The target is a DUF5667 domain-containing protein from Bacteroidota.

Target sequence: MKIKLILTSFFLFLTLEPMQAQEPLTIFMRPANTGNMEYDAFKNEAFDLYEFSVTVEKKALKTKILTNNELESIRYQKAAADSLLAQSEILLKKLDSISKNQPNAPVFLNTQQAIIVLNKAKSNFRIAVAVLEEMEEIEEF

Starting minibinder: MSEWNKEFLEALDKVAEKVPPGEFNIIYEDDGSFYIRLPGVTIKVSSDAKNYEEIAKKAAKALKEYLKKQ

Modelled complex:
Amino acid sequence: MKIKLILTSFFLFLTLEPMQAQEPLTIFMRPANTGNMEYDAFKNEAFDLYEFSVTVEKKALKTKILTNNELESIRYQKAAADSLLAQSEILLKKLDSISKNQPNAPVFLNTQQAIIVLNKAKSNFRIAVAVLEEMEEIEEF
Amino acid sequence: MSEWNKEFLEALDKVAEKVPPGEFNIIYEDDGSFYIRLPGVTIKVSSDAKNYEEIAKKAAKALKEYLKKQ
Repeated sequence: MKIKLILTSFFLFLTLEPMQAQEPLTIFMRPANTGNMEYDAFKNEAFDLYEFSVTVEKKALKTKILTNNELESIRYQKAAADSLLAQSEILLKKLDSISKNQPNAPVFLNTQQAIIVLNKAKSNFRIAVAVLEEMEEIEEF
Repeated sequence: MSEWNKEFLEALDKVAEKVPPGEFNIIYEDDGSFYIRLPGVTIKVSSDAKNYEEIAKKAAKALKEYLKKQ
């Protein structure tokens, strides 16, 4: 039965691709690089931080458990988010120096999306930590 | 932060409250125009902006019009 064998092979092929580890599906999906190395690095750092924050918030809400490494990463990443937000003020001012005959919309819009997700990451980290603090209060029973 | 920049960021934030994961992105064209992809609609923003304020205002207008219809 050649048709059954073909369908089985096709179905197996389709199921293999979803098995790879992937970045979390987030409301703000990471935008494409622009070719400006400084602004691309900033955007990628912001989205790395944001994607991590989505993962740890989901884990904390679902399991009520984070590892010591995850907690240490949260503390580091909260400080990094504040540093990146401060850097964003400098990067926005520098946009005028990279304009020539017209503004660079991809650089600008990527920077704005990075700012939004940095603030959401800070909120996600606060939620993750708050869930664990509630667990400590309950355990005192 | 300028007022027009705050308006754009606020519009983005409101969209995030209503859009499922994976259903929002901005797609850039070589001619300086861009598309805002949203659930059930894709909005083109033309390449005629003269400065960053105009880009932000046009993008915010597109997002606000989407939010008004939801």

All structures and effects on binding described here are computed predictions, not laboratory measurements.

## Mutant 1

The starting design receives P21→Y and F34→I. Its loop residue P21 lies against target L25, T26 and I27, while F34, on strand 2, covers target A105 and L109. The mutant scores far below the start. Both new side chains keep those partners, but binder W4 loses target F108 and binder Y28 stops packing against target N110. Binder L12 gains target Q113, which apparently cannot offset the loosened aromatic packing.

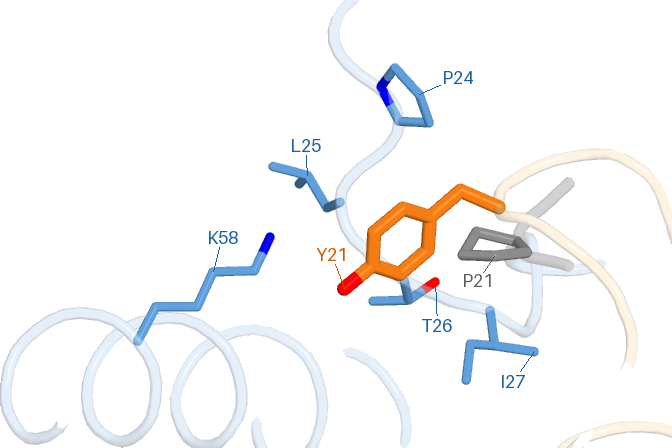
Binder P21→Y, with the old side chain gray, the new one orange, and target residues including L25, T26 and I27 blue. Only one of the repeated predictions is pictured each time, with dashes for its possible hydrogen bonds; a bond that most other predictions lack is treated as absent in the text.

## Mutant 2

Binder F34→L shrinks the side chain over target A105 and L109, and Y52→F removes a hydroxyl from helix 2. Y52 nestles among target L95, P103, N104 and F108, hydrogen-bonding to S99 and the N104 backbone. The calculation strongly disfavors the pair. No reliable pose emerges, perhaps because phenylalanine cannot supply the hydroxyl's hydrogen bonding, although L34 may also contribute.

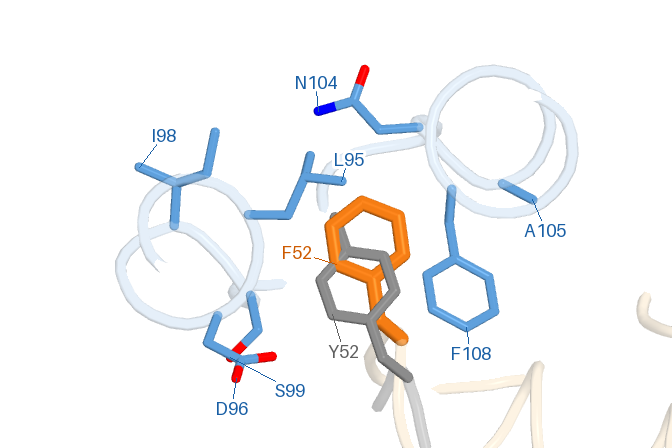
Binder Y52→F among target L95, S99, N104 and F108.

## Mutant 3

N5→S shortens a binder helix 1 residue that hydrogen-bonds to target Q112, and I26→A trims a strand 1 residue resting on target Q113. Together they are predicted to weaken binding greatly. The binder's placement becomes uncertain; the shorter side chains may fail to reach their partners.

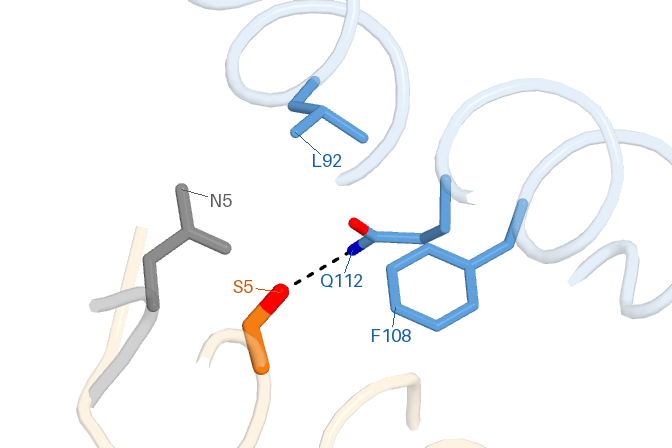
Binder N5→S near target L92, F108 and Q112.

## Mutant 4

The binder replacements are D13→L and Y28→M. D13, on helix 1, forms a salt bridge with target K120. Y28, on strand 1, covers target P106, L109 and N110 and hydrogen-bonds to N110 and Q113. The modelled interface deteriorates sharply.

In a shifted pose, L13 meets target I116 and N119, while M28 retains only target P106 and L109. Binder S2 and N5 gain hydrogen bonds to target D96, but binder G22 loses its backbone bond to target T26. The original polar contacts probably help hold the binder in register.

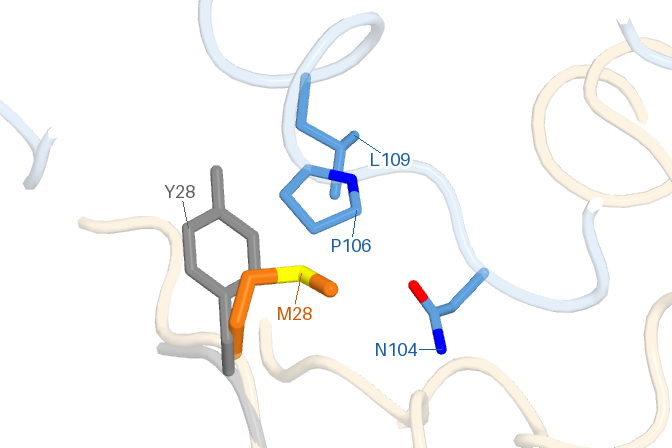
Binder Y28→M near target P106 and L109, with the old binder overlaid on the new pose.

## Mutant 5

K50→M changes a binder loop residue that grazes target P103. I55→L alters a helix 2 residue seated against target P103, A105, F108 and L109. The pair is predicted to be advantageous, and both replacements enter the working design. M50 brushes target N101 and P103, and L55 keeps the old partners except L109. These contacts do not explain the gain, though leucine's greater preference for helices could help.

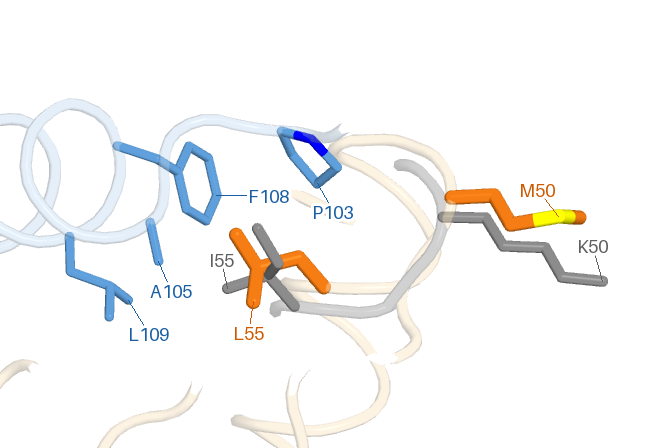
Binder I55→L and K50→M with target P103, A105, F108 and L109.

## Mutant 6

Two binder loop positions change, P21→M and A49→D. P21 rests on target L25, T26 and I27, whereas A49 only skims target Q102 and P103. This mutant scores well below the working design. It has no dependable pose, possibly because the loop loses proline's rigidity or the added charge is poorly accommodated.

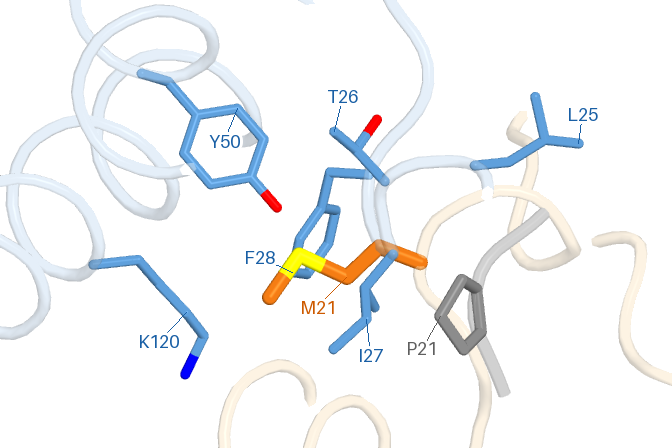
Binder P21→M overlaid on the earlier pose, beside target L25, T26, I27 and F28.

## Mutant 7

P20→G affects a binder loop residue with no lasting target contact, and I26→V shortens the side chain now lying against target L109 and Q113. The modelled interface improves, and the working design takes up both replacements.

G20 lightly touches target I27, and V26 only grazes its former partners. Binder E17 gains a salt bridge to target K120 and binder D13 settles against target I116, while binder Y28 loses its hydrogen bond to target Q113. A freer loop or smaller strand residue may let helix 1 sit more favorably.

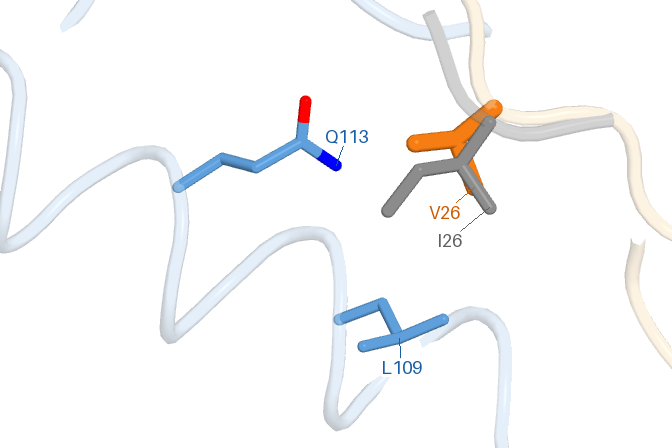
Binder I26→V beside target L109 and Q113.

## Mutant 8

Binder N5→S is combined with Y52→I. N5 hydrogen-bonds to target Q112, and Y52 supplies both packing and hydrogen bonds around target L95, S99, N104 and F108. The combination is predicted to be highly damaging. No trustworthy complex is found. Isoleucine lacks both the ring and the hydroxyl, a plausible cause, but S5 also appeared in mutant 3.

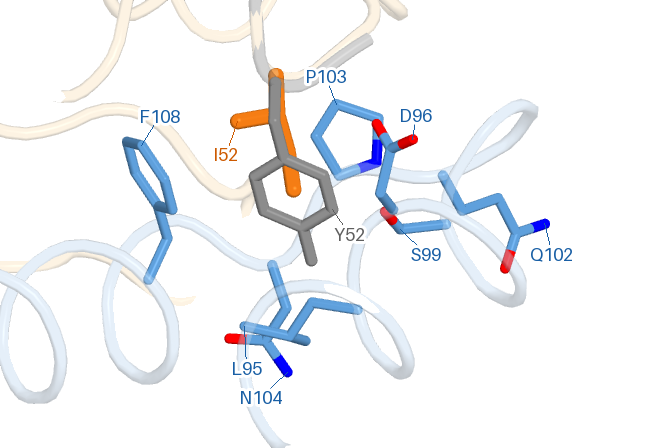
Binder Y52→I overlaid on the earlier pose, among target L95, S99, P103, N104 and F108.

## Mutant 9

E17→V removes the binder helix 1 carboxylate paired with target K120, and A56→G removes a helix 2 methyl group touching target F108. Predicted binding weakens substantially. V17 makes only glancing contact with target I27 and K120, as does G56 with target F108, although binder Y52 gains target D96. The lost charge pair, thinner packing and glycine's flexibility could each contribute.

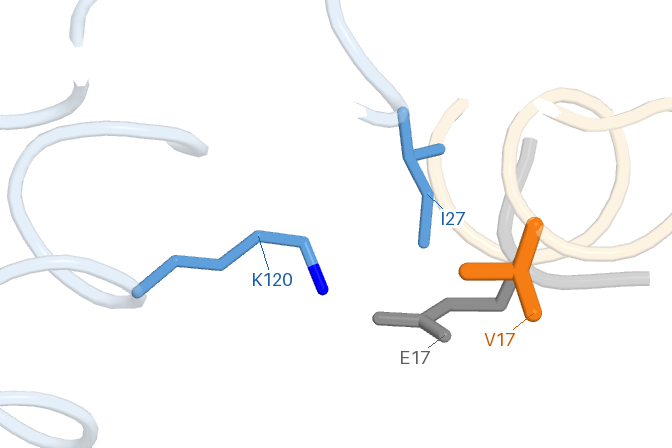
Binder E17→V near target I27 and K120.

## Mutant 10

The binder's loops receive E23→T and the reversion M50→K. E23 has no persistent target partner, and M50 brushes target N101 and P103. The result is heavily disfavored by the calculation. The pose is unresolved, which such marginal contacts do not explain. Since the starting design docked with K50, suspicion leans toward T23.

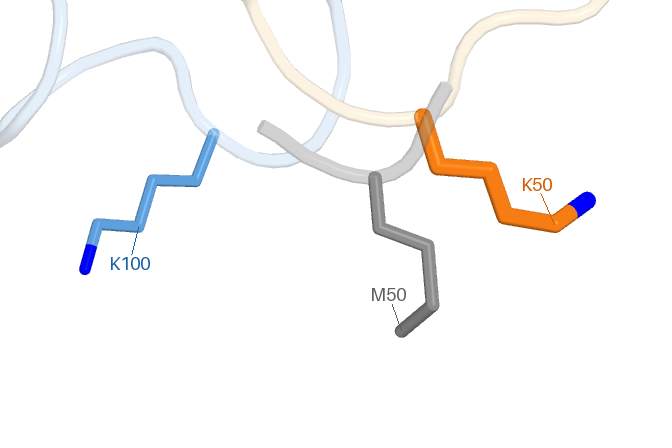
Binder M50→K beside target K100.

## Mutant 11

G40→N alters a binder loop residue without stable target contact. Alongside it, Y52→I replaces the tyrosine bonded to target S99 and N104. The mutant scores far below the working design and cannot be placed reliably. The echo of mutants 2 and 8 suggests that the tyrosine matters, though the loop may also need glycine.

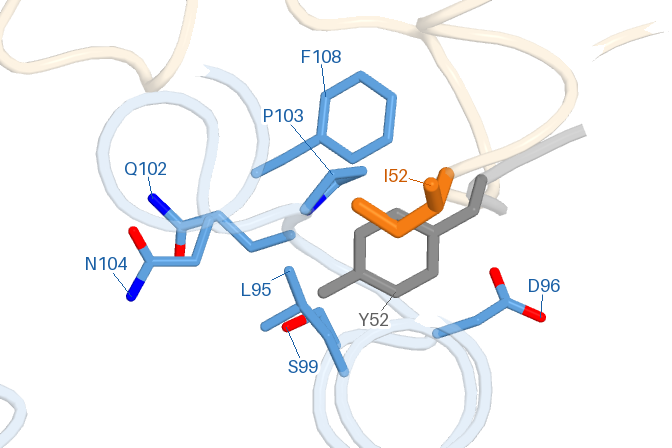
Binder Y52→I with target L95, S99, N104 and F108.

## Mutant 12

Binder M50→K accompanies L55→Y. M50 skims target N101 and P103, and L55 now sits against target A105 and F108. The modelled interface deteriorates markedly. K50 grazes target K100, while Y55 contacts target P103 and A105 but leaves F108. Binder W4 also loses target F108, and binder F34 loses target A105, suggesting that the larger ring disturbs neighboring packing.

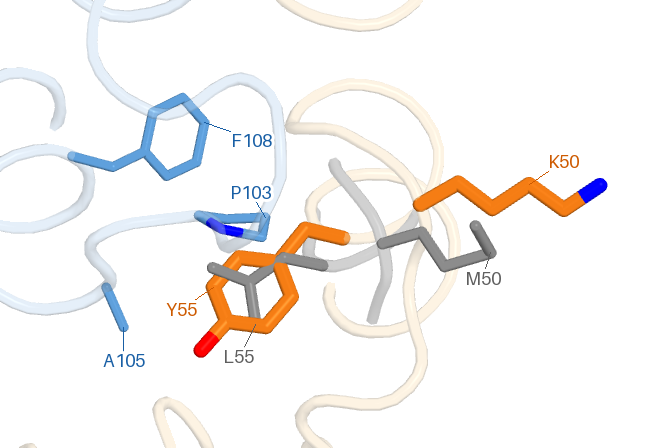
Binder L55→Y and M50→K with target P103, A105 and F108.

## Mutant 13

E23→T, at a binder loop position lacking steady contact, is paired with L55→Y, where leucine meets target A105 and F108. The prediction is severe damage to binding. No clear pose forms. Y55 still allowed one in mutant 12, whereas both T23 mutants lack one, so E23 may support the binder's own structure.

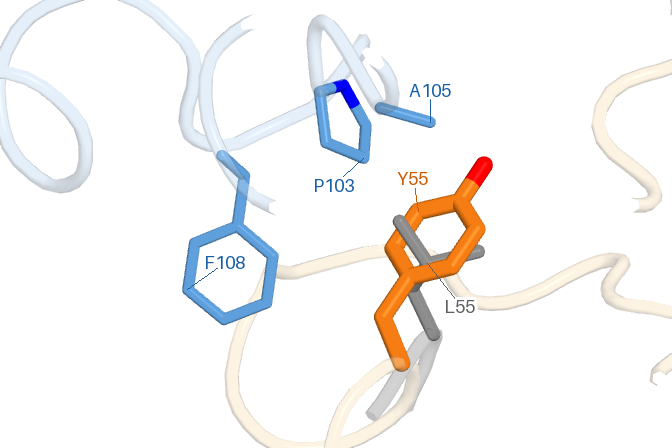
Binder L55→Y beside target P103, A105 and F108.

## Mutant 14

A16→L and F34→W enlarge two binder side chains. A16, on helix 1, touches target F28, and F34 covers target A105 and L109. The calculation disfavors this by a wide margin. The docking is uncertain, perhaps because one or both sites lack room for extra bulk.

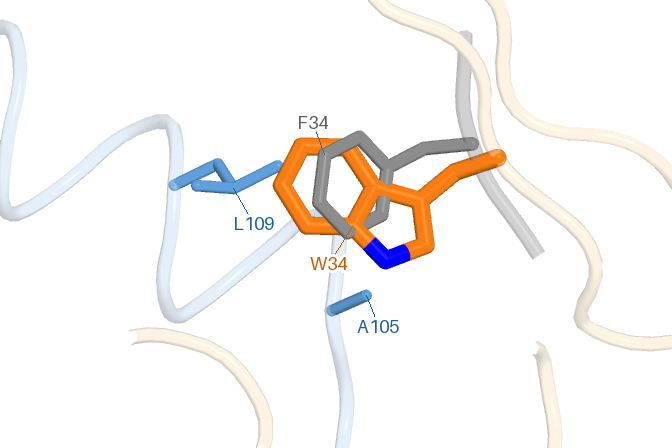
Binder F34→W overlaid on the earlier pose, beside target A105 and L109.

## Mutant 15

Binder helix 1 takes L9→I and L12→F. Both leucines lean on target I116, and L9 also meets target Q112. The pair is predicted to weaken binding drastically. No convincing arrangement results; isoleucine's branching near the backbone or phenylalanine's size may spoil the fit between helices.

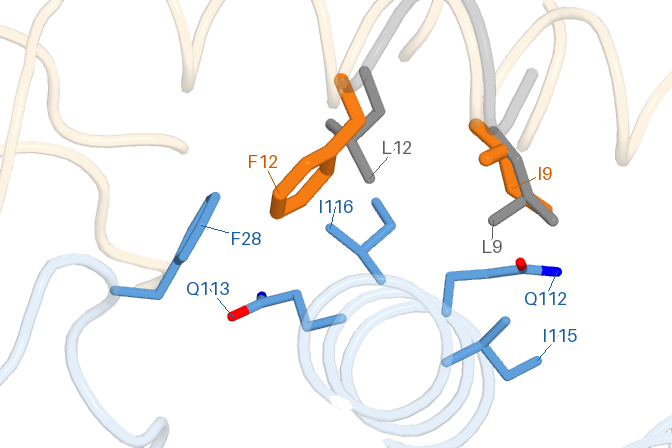
Binder L12→F and L9→I near target F28, Q112, Q113 and I116.

## Mutant 16

F34→Q and M50→D make two binder positions polar. F34 lies over target A105 and L109, and M50 lightly touches target N101 and P103. The mutant scores far below the working design, with no reliable placement. Glutamine is probably a poor cover for that nonpolar patch, though its effect cannot be separated from the aspartate's.

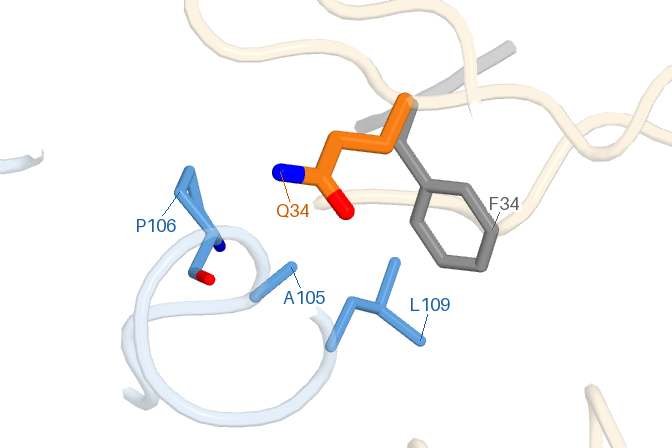
Binder F34→Q near target A105, P106 and L109.

## Final design

The best design overall is mutant 7, carrying P20→G, I26→V, K50→M and I55→L. It scores above the start, and its interface is confidently predicted.

Final sequence: MSEWNKEFLEALDKVAEKVGPGEFNVIYEDDGSFYIRLPGVTIKVSSDAMNYEELAKKAAKALKEYLKKQ

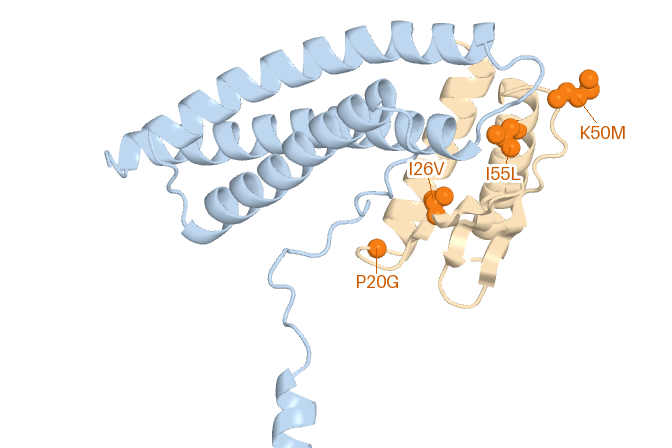
The final complex, with the target pale blue, the binder pale orange, and side chains that differ from the start as orange spheres.

## What this target wants

The predictions favor hydrophobic coverage of target A105, F108, L109 and I116. Binder W4, F8, L55 and A56 gather around target F108, binder F34 covers target A105 and L109, and binder L9 and L12 meet target I116. Phenylalanine is preferred at binder position 34, leucine at 9, 12 and 55, and small alanine at 16 and 56.

Polar contacts accompany this packing. The favored binder has tyrosines at 28 and 52, combining ring packing with hydrogen bonds, asparagine at 5 for target Q112, and acidic residues at 13 and 17 for target K120. Binder P21, G22 and F24 hold the target loop from L25 to F28.

Because replacements always came in pairs, each positional preference is an inference. The predictions favor modest adjustments, binder G20 with V26 and M50 with L55. They argue against replacing binder P21, E23, F34 or either interface tyrosine, removing the salt bridges, or adding bulk at binder positions 12, 16 and 55.